# Designing an antibody Fv against LAMTOR5

The target is late endosomal/lysosomal adaptor and MAPK and MTOR activator 5 (LAMTOR5), from Mollusca.

Target sequence: MEKSLEKHLEETFKIPGVSGIICTDEQGLCLASKGVSNSNCSGSIASVAQQAEHLRKTSNSPSIYIESENGNLLIGRRENITMAIFKSD

Starting heavy and light chains, each numbered sequentially: VH: QVQLQQSGPRLVRPSQTLSLTCAISGDSISGAFTAWSWIRQSPSRGLEWLGRTFLSSKSYNDYAVSVKSRITVNPDTSRNQFTLQLNSVTPEDTALYYCAREVFIIFNFVIDYWGQGTLVTVSS VL: QSALTQPASVSGSPGQSITISCTGTSSNIGGFGFVSWYQQHPDKAPKVLLYDDSKRPSGVSSRFSGSKSGNTASLTISGLQAEDQADYHCSSQGSNNTFVFGGGTKLTVL

Structure prediction before any mutation:
Amino acid sequence: MEKSLEKHLEETFKIPGVSGIICTDEQGLCLASKGVSNSNCSGSIASVAQQAEHLRKTSNSPSIYIESENGNLLIGRRENITMAIFKSD
Amino acid sequence: QVQLQQSGPRLVRPSQTLSLTCAISGDSISGAFTAWSWIRQSPSRGLEWLGRTFLSSKSYNDYAVSVKSRITVNPDTSRNQFTLQLNSVTPEDTALYYCAREVFIIFNFVIDYWGQGTLVTVSS
Amino acid sequence: QSALTQPASVSGSPGQSITISCTGTSSNIGGFGFVSWYQQHPDKAPKVLLYDDSKRPSGVSSRFSGSKSGNTASLTISGLQAEDQADYHCSSQGSNNTFVFGGGTKLTVL
Repeated sequence: MEKSLEKHLEETFKIPGVSGIICTDEQGLCLASKGVSNSNCSGSIASVAQQAEHLRKTSNSPSIYIESENGNLLIGRRENITMAIFKSD
Repeated sequence: QVQLQQSGPRLVRPSQTLSLTCAISGDSISGAFTAWSWIRQSPSRGLEWLGRTFLSSKSYNDYAVSVKSRITVNPDTSRNQFTLQLNSVTPEDTALYYCAREVFIIFNFVIDYWGQGTLVTVSS
Repeated sequence: QSALTQPASVSGSPGQSITISCTGTSSNIGGFGFVSWYQQHPDKAPKVLLYDDSKRPSGVSSRFSGSKSGNTASLTISGLQAEDQADYHCSSQGSNNTFVFGGGTKLTVL
């Protein structure tokens, strides 16, 4: 069986402390999510990733780490997919 | 610079427990997106990932199916090190053992630092 | 016997390009799977060359490139040099966040 995006999110969600995952296309449309009650921030996640690429003009898309008092957020791109991983601890 | 320094006996008798230690310098064992693992290498099986400990707010472990019933990977935050215990060894467990750091980079784990390796022989 | 299949050996001359294949299944490399490559010189620990199929860590030469199609990933080394003579291992995630490795490829630079 081919490994799907949904199955990948299921496995990533098992990583300790991961509380949410959102995966979007280039335009910020939610392709899949897990552990989030509202994916309205999909557009913002995609926009942040796009702006980060404009700041760093390399072949590797940059990783973005956002630290806050409510948890941490890791954002990255590969090809036409943006993934955001929310970590509560 | 992250460095992983291994120690432990190089000869173990069949049915006993193989125990190895990996000391970490240049990083803390407690990291949000890091895990600490053991890999072994033999001519017949090549590289074989054995398992990891993932230390966050609490400790989690993942183990390869082939050794799951016999393996324990233990973190020691006070000494900044982690250990491998492999119970009930046989000559088939003879291999070059590596400890390693794994980092989660958005889409999967990547092994970015390896210890120097310890050749462990299991024989009577 | 390895979960991922690599050729046992590959050879090339200095300045040439070579490609090492790594073939798995739809449950590891295919579908939504990600491949890493490791270089191992004799009597040394492996060192990561590529991750996420094609990304290079800092300090890795642009002569190393990666690609993936279907269930097969490829490592390409251009401008082959004597120091590239080593073993090369591919890896992918297995089920339940485990790791699987290929059997390894010995590259000989003639």

Every structure and binding effect described here is a computational prediction, not a measurement.

## Step 1

Problem: Light G31, in CDR-L1, grazes target E2 and K3, while light F34 rests against target H8 and R78. Would light G31->I/F34->T outcompete the starting design, our first template?

Solution: Plausibly not; they are predicted to be evenly matched, so the template stays. The light I31 backbone hydrogen-bonds to target R78, but light T34 no longer reaches target H8. Gain and loss may cancel.

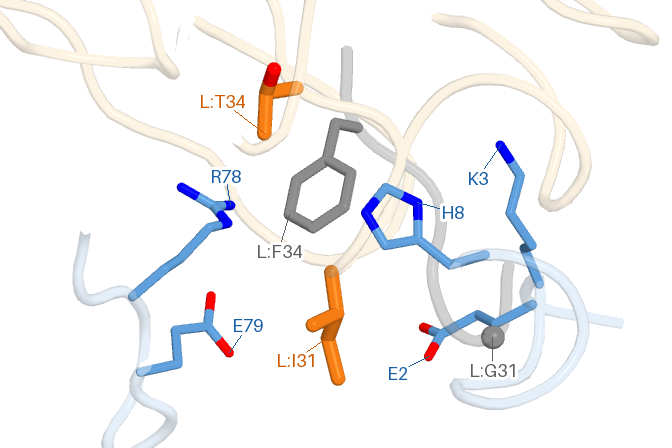
Light G31->I/F34->T near target E2, H8 and R78, with old side chains gray, new ones orange and target residues blue. In every panel, a dashed line is a polar contact in that particular model; some don't hold up in repeat predictions, and the text doesn't count them.

## Step 2

Problem: Heavy I106, in CDR-H3, lies on target strand residues L74, I75, G76 and M83; light I29 has no stable contact. Would heavy I106->V with light I29->M lose grip?

Solution: No, its predicted grip tightens, and it becomes the template. Heavy V106 keeps the same partners. Light M29 makes no lasting contact, but nearby light residues gain contacts with target M1 and K3. Either a better-fitting valine or a resettled CDR-L1 could be responsible.

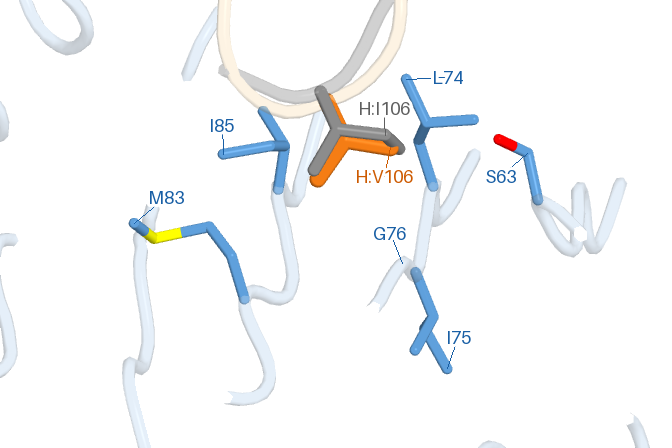
Heavy I106->V beside target L74, I75, G76 and M83.

## Step 3

Problem: Heavy A32, in CDR-H1, skims target Y65, N72 and K87; heavy F54, in CDR-H2, leans on target P16. Does heavy A32->N/F54->Q hold on more tightly?

Solution: Seemingly not; its modelled grip stays similar, and the template is unchanged. Heavy N32 hydrogen-bonds to target Y65, and heavy Q54 still meets target P16, suggesting that this contact needs no aromatic ring.

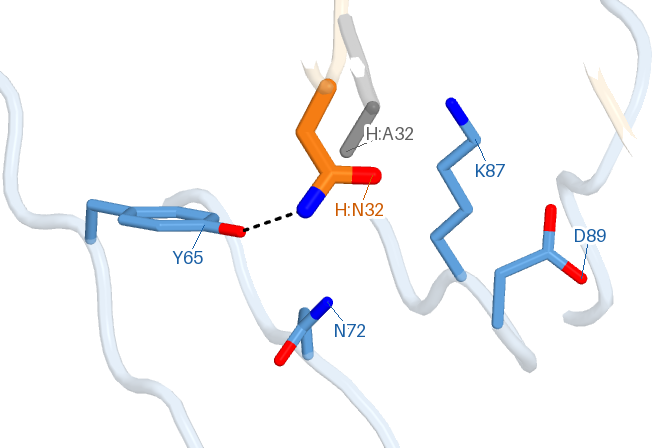
Heavy A32->N near target Y65, N72 and K87.

## Step 4

Problem: Heavy F109 touches target I15, and light F34 target H8 and R78. Light G30 hydrogen-bonds to target K3, and light R56 to target S59 and N60. Would heavy F109->S with light G30->N/F34->Y/R56->H outcompete the template?

Solution: No, it is predicted to lose. Light N30 adds contact with target E2, but heavy S109 gives up target I15, light Y34 target H8, and light H56 target S59. Lost hydrophobic cover may be the cost, though no swap is isolated.

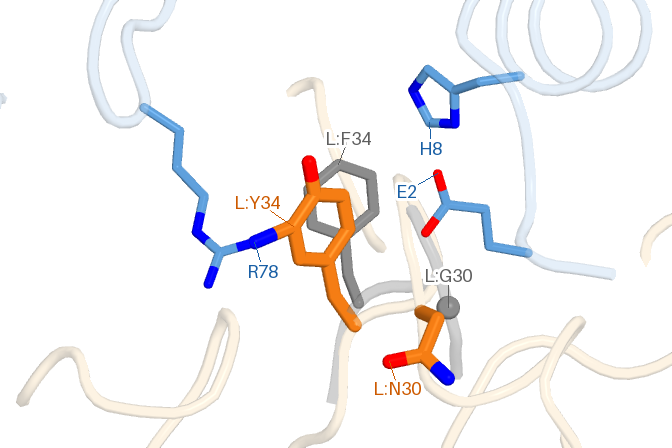
Light G30->N/F34->Y with target E2, H8 and R78.

## Step 5

Problem: In CDR-H3, heavy I105 brushes target S63 and L74, and heavy F109 sits on target I15. If heavy I105->L/F109->W were made, would it lose grip?

Solution: No, its computed grip stays about the same, and we keep the template. Heavy L105 only grazes target S63, and heavy W109 still covers target I15. Both swaps preserve side-chain character, which probably explains the tolerance.

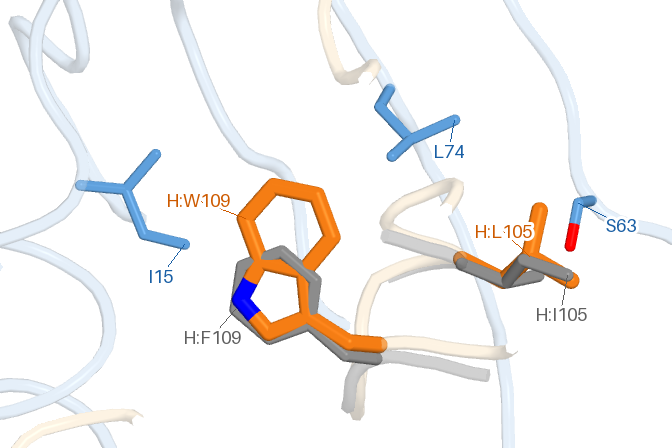
Heavy I105->L/F109->W with target I15, S63 and L74.

## Step 6

Problem: Heavy A32, heavy I105 and light G31 only skim the target. Light N97, in CDR-L3, touches target E11 and hydrogen-bonds to its backbone. Does heavy A32->N/I105->L with light G31->R/N97->F hold on more tightly?

Solution: Seemingly yes, by prediction, and all four swaps enter the template. The pose shifts. Light R31 forms a salt bridge with target E2 and lies against target I81, while light F97 spreads over target H8, E11, T12 and I15. Both heavy residues remain marginal. Charge pairing and a ring covering the helix are the likeliest gains, though the swaps are tested together.

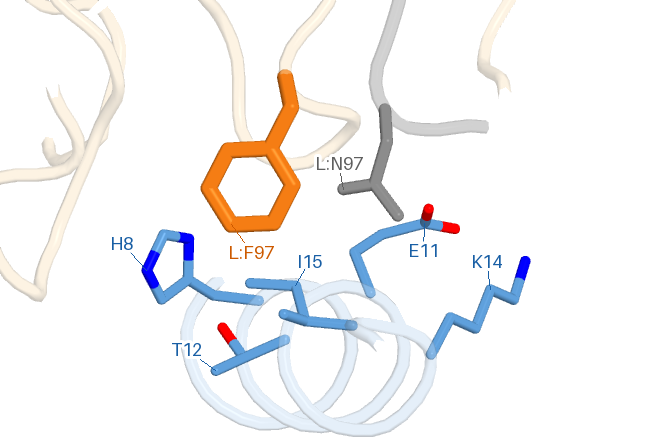
Light N97->F beside target H8, E11, T12 and I15.

## Step 7

Problem: Neither heavy S59, in CDR-H2, nor light G33, in CDR-L1, keeps contact with the target. Would heavy S59->W with light G33->N outcompete the template?

Solution: Yes, it is predicted to, and it takes over as template. Neither new residue engages the target steadily. Elsewhere, the light N96 backbone gains a hydrogen bond to target E11, and heavy S57 loses one to target D89. These contacts do not explain the improvement.

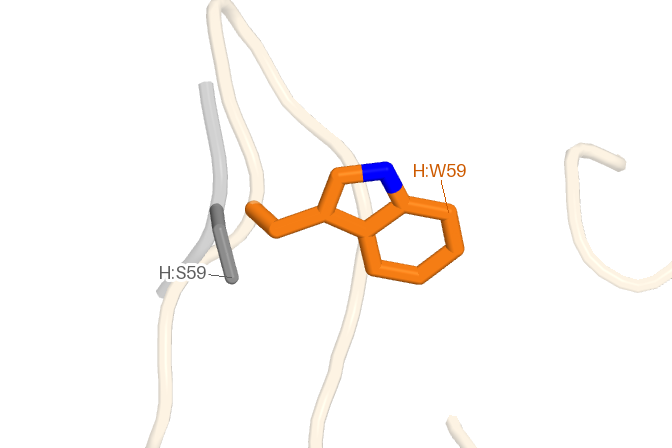
Heavy S59->W, with the old binder laid onto the new pose and no target residue near enough to draw.

## Step 8

Problem: The backbones of heavy S57 and L105 hydrogen-bond to target D89 and R78, respectively. Heavy F104 nestles against target I15, L74 and I85, and light R31 now pairs with target E2 and E79. Would heavy S57->Q/F104->M/L105->W with light R31->H lose grip?

Solution: Yes, its predicted grip loosens greatly. Both backbone bonds go, heavy W105 leans on target S63, and heavy M104 misses target L74. Light H31 trades the salt bridges for a backbone bond to target R78. Weaker charge pairing and thinner packing may both contribute.

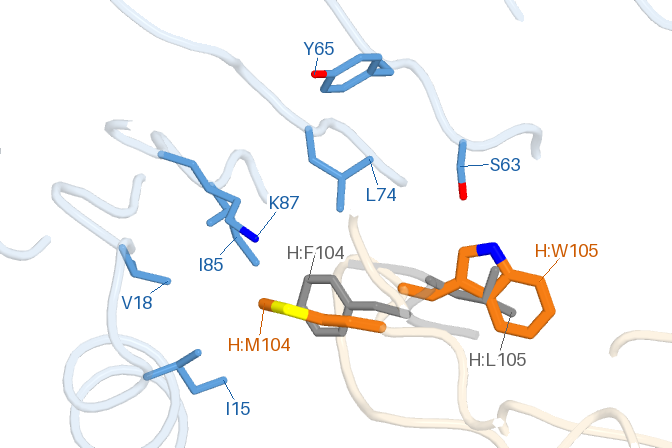
Heavy F104->M/L105->W among target I15, S63, Y65, L74 and I85.

## Step 9

Problem: Heavy L105 bonds to target R78, while heavy V106 and F107 cover the target strands around G76, M83 and I85. Light S95 grazes target E11. Does heavy L105->F/V106->F/F107->I with light S95->Y hold on more tightly?

Solution: Seemingly not; its predicted grip is far looser. The binder cannot be placed reliably, so its new contacts are unknown. Perhaps reshaping three consecutive CDR-H3 residues spoils the fit, even though all remain hydrophobic.

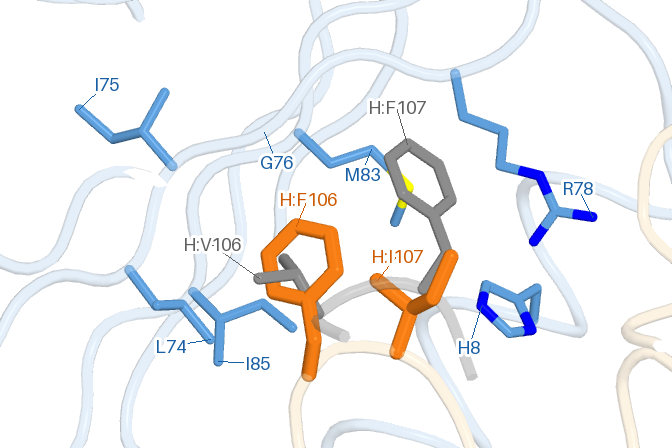
Heavy V106->F/F107->I with target H8, L74, G76, R78 and M83.

## Step 10

Problem: Light Y51, in the framework, just reaches target N60; light G94, in CDR-L3, has no regular partner. Would light Y51->V/G94->K outcompete the template?

Solution: Plausibly not; they look evenly matched in the prediction, and the template stands. Neither new residue holds a target contact, although light S95 now meets target K7. These positions seem peripheral to the interface.

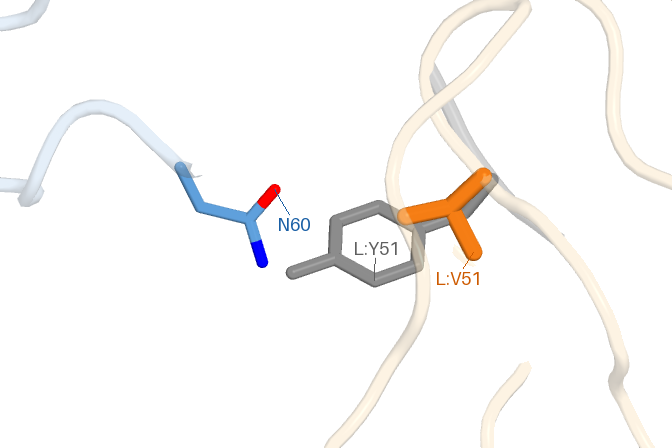
Light Y51->V near target N60.

## Step 11

Problem: Heavy L105 and N108 hydrogen-bond to target R78, light R31 bridges target E2 and E79, and light G94 lacks a partner. Would heavy L105->N/N108->R with light R31->E/G94->L lose grip?

Solution: Yes, its modelled grip loosens sharply. Heavy N105 bonds to target S63 instead, while heavy R108 and light L94 find no lasting contact. Light E31 bonds to target S4 but brings its negative charge close to target E2. Turning attraction into repulsion probably accounts for part of the loss.

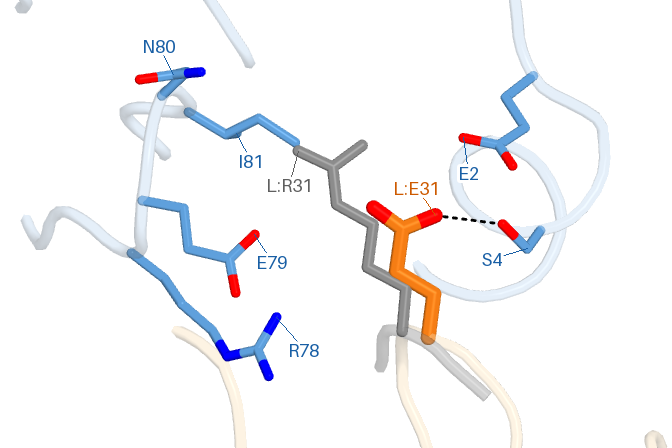
Light R31->E among target E2, S4, E79, N80 and I81.

## Step 12

Problem: Besides its salt bridges, light R31 contacts target N80 and I81. Light F97 covers target H8, E11, T12 and I15. Does light R31->M/F97->R hold on more tightly?

Solution: Seemingly not; its computed grip is much weaker. Light M31 rests on target M1, and light R97 retains only target I15. Methionine offers length without charge, and arginine lacks the ring, so this pair of positions appears to need specific chemistry. Their separate shares remain unknown.

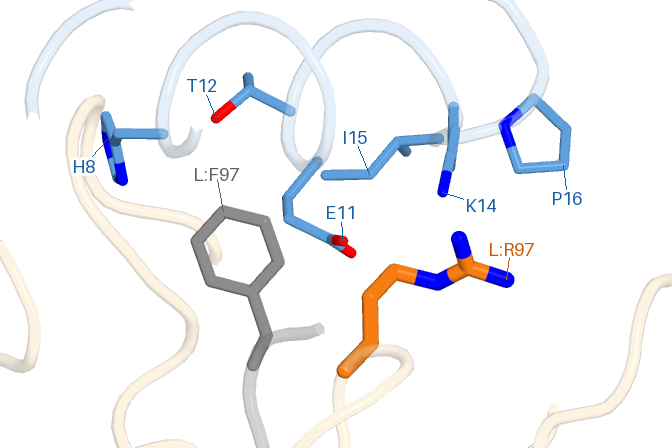
Light F97->R beside target H8, E11, T12 and I15.

## Step 13

Problem: Heavy Y60, in CDR-H2, lies against target P16. Light N96 touches target E11 and bonds to it through its own backbone. Would heavy Y60->R with light N96->P outcompete the template?

Solution: No, it is expected to lose. Heavy R60 reaches target K14, I15 and P16, but heavy F54 leaves target P16. Light P96 still touches target E11, without the hydrogen bond. Proline's lack of a backbone NH, or the rearranged CDR-H2 contacts, may be responsible.

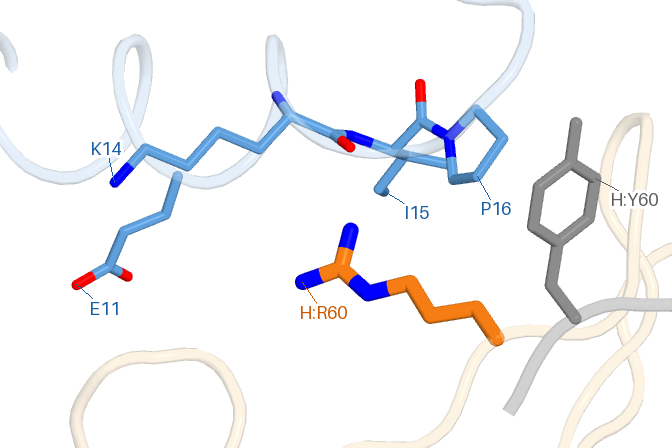
Heavy Y60->R near target K14, I15 and P16.

## Step 14

Problem: Heavy S56 hydrogen-bonds to target K87, D89 and the P16 backbone. Light F32 lies along target helix residues S4, L5 and H8. Would heavy S56->P with light F32->V lose grip?

Solution: Yes, a large loss is predicted. Heavy P56 presses on target I15 and P16 and makes a backbone bond to target K87, while light V32 reaches only target S4. Removing the hydroxyl and shortening the helix contact could each be costly.

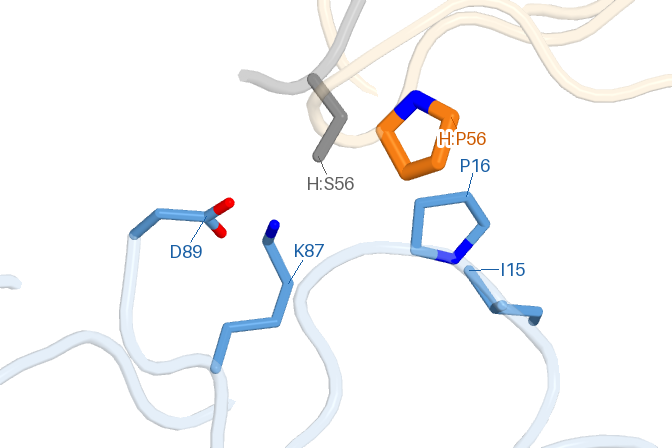
Heavy S56->P with target I15, P16, K87 and D89.

## Step 15

Problem: Heavy V106 sits on target L74, I75, G76 and I85. Light R31 pairs with target E2 and E79, and light N96 and F97 meet the helix around target E11. Does heavy V106->H with light R31->T/N96->Q/F97->S hold on more tightly?

Solution: Seemingly not; its modelled grip is far weaker. Heavy H106 touches target G76 and M83, light T31 hydrogen-bonds to target E2, and light Q96 and S97 hardly reach the target. Losing salt bridges and hydrophobic cover together is a likely cause.

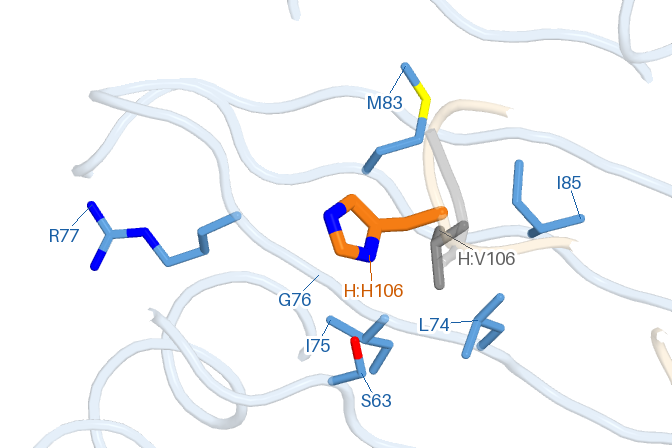
Heavy V106->H beside target L74, G76, M83 and I85.

## Step 16

Problem: Heavy L55 has no stable target contact, and heavy L105 bonds to target R78 through its backbone. Would heavy L55->Y/L105->T outcompete the template?

Solution: No, the prediction is that it loses. Neither new residue holds the target, and heavy F104 loses its backbone bond to target Y65. Leucine at heavy 105 may support the shape of CDR-H3, though an effect of heavy Y55 cannot be excluded.

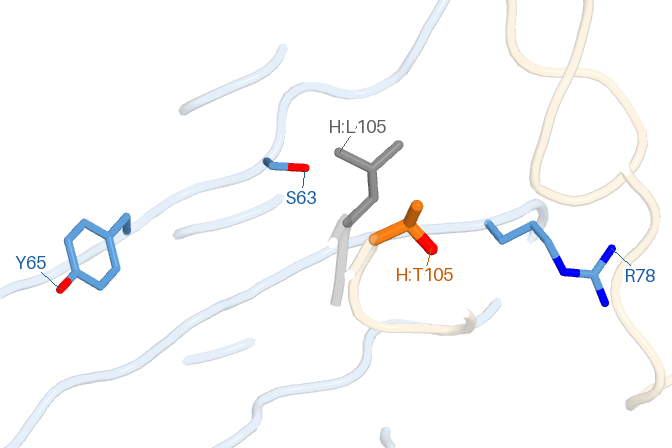
Heavy L105->T near target S63, Y65 and R78.

## What this target wants

The best design is the template from step 7, predicted to bind far better than the start. It carries heavy A32->N/S59->W/I105->L/I106->V and light I29->M/G31->R/G33->N/N97->F.

Final sequences: VH: QVQLQQSGPRLVRPSQTLSLTCAISGDSISGNFTAWSWIRQSPSRGLEWLGRTFLSSKWYNDYAVSVKSRITVNPDTSRNQFTLQLNSVTPEDTALYYCAREVFLVFNFVIDYWGQGTLVTVSS VL: QSALTQPASVSGSPGQSITISCTGTSSNMGRFNFVSWYQQHPDKAPKVLLYDDSKRPSGVSSRFSGSKSGNTASLTISGLQAEDQADYHCSSQGSNFTFVFGGGTKLTVL

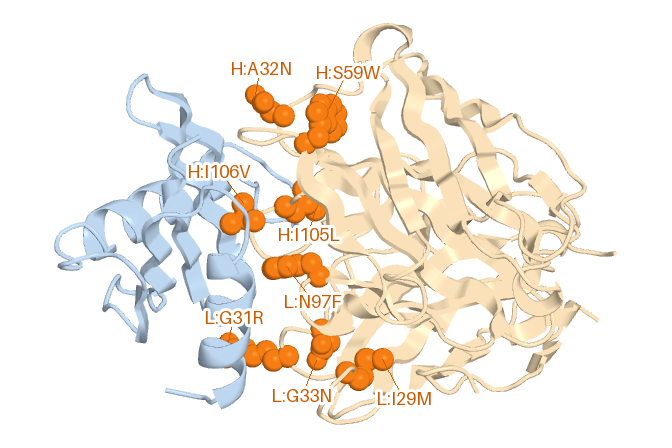
The whole final complex, target pale blue and binder pale orange, with side chains that differ from the start as orange spheres.

The predictions favor a closely fitting hydrophobic CDR-H3 on the target's strands: aromatic heavy F104 and F107 flanking aliphatic L105 and small V106. On the target's N-terminal helix they favor rings at light 32 and 97, and beside target E2 and E79 a long, positive side chain at light 31. Polar residues complete the modelled interface, with heavy S56 bonding to target K87 and D89, and heavy N108 and light D52 holding target R78. Heavy W59 and light N33 are favored as a pair, for unclear reasons.

The predictions disfavor variants that remove the charge at light 31, strip the helix-facing rings, reshape heavy 104 to 107, or put proline at heavy 56 or light 96. Because every swap comes with others, these preferences rest on combinations, and no single residue's contribution is established.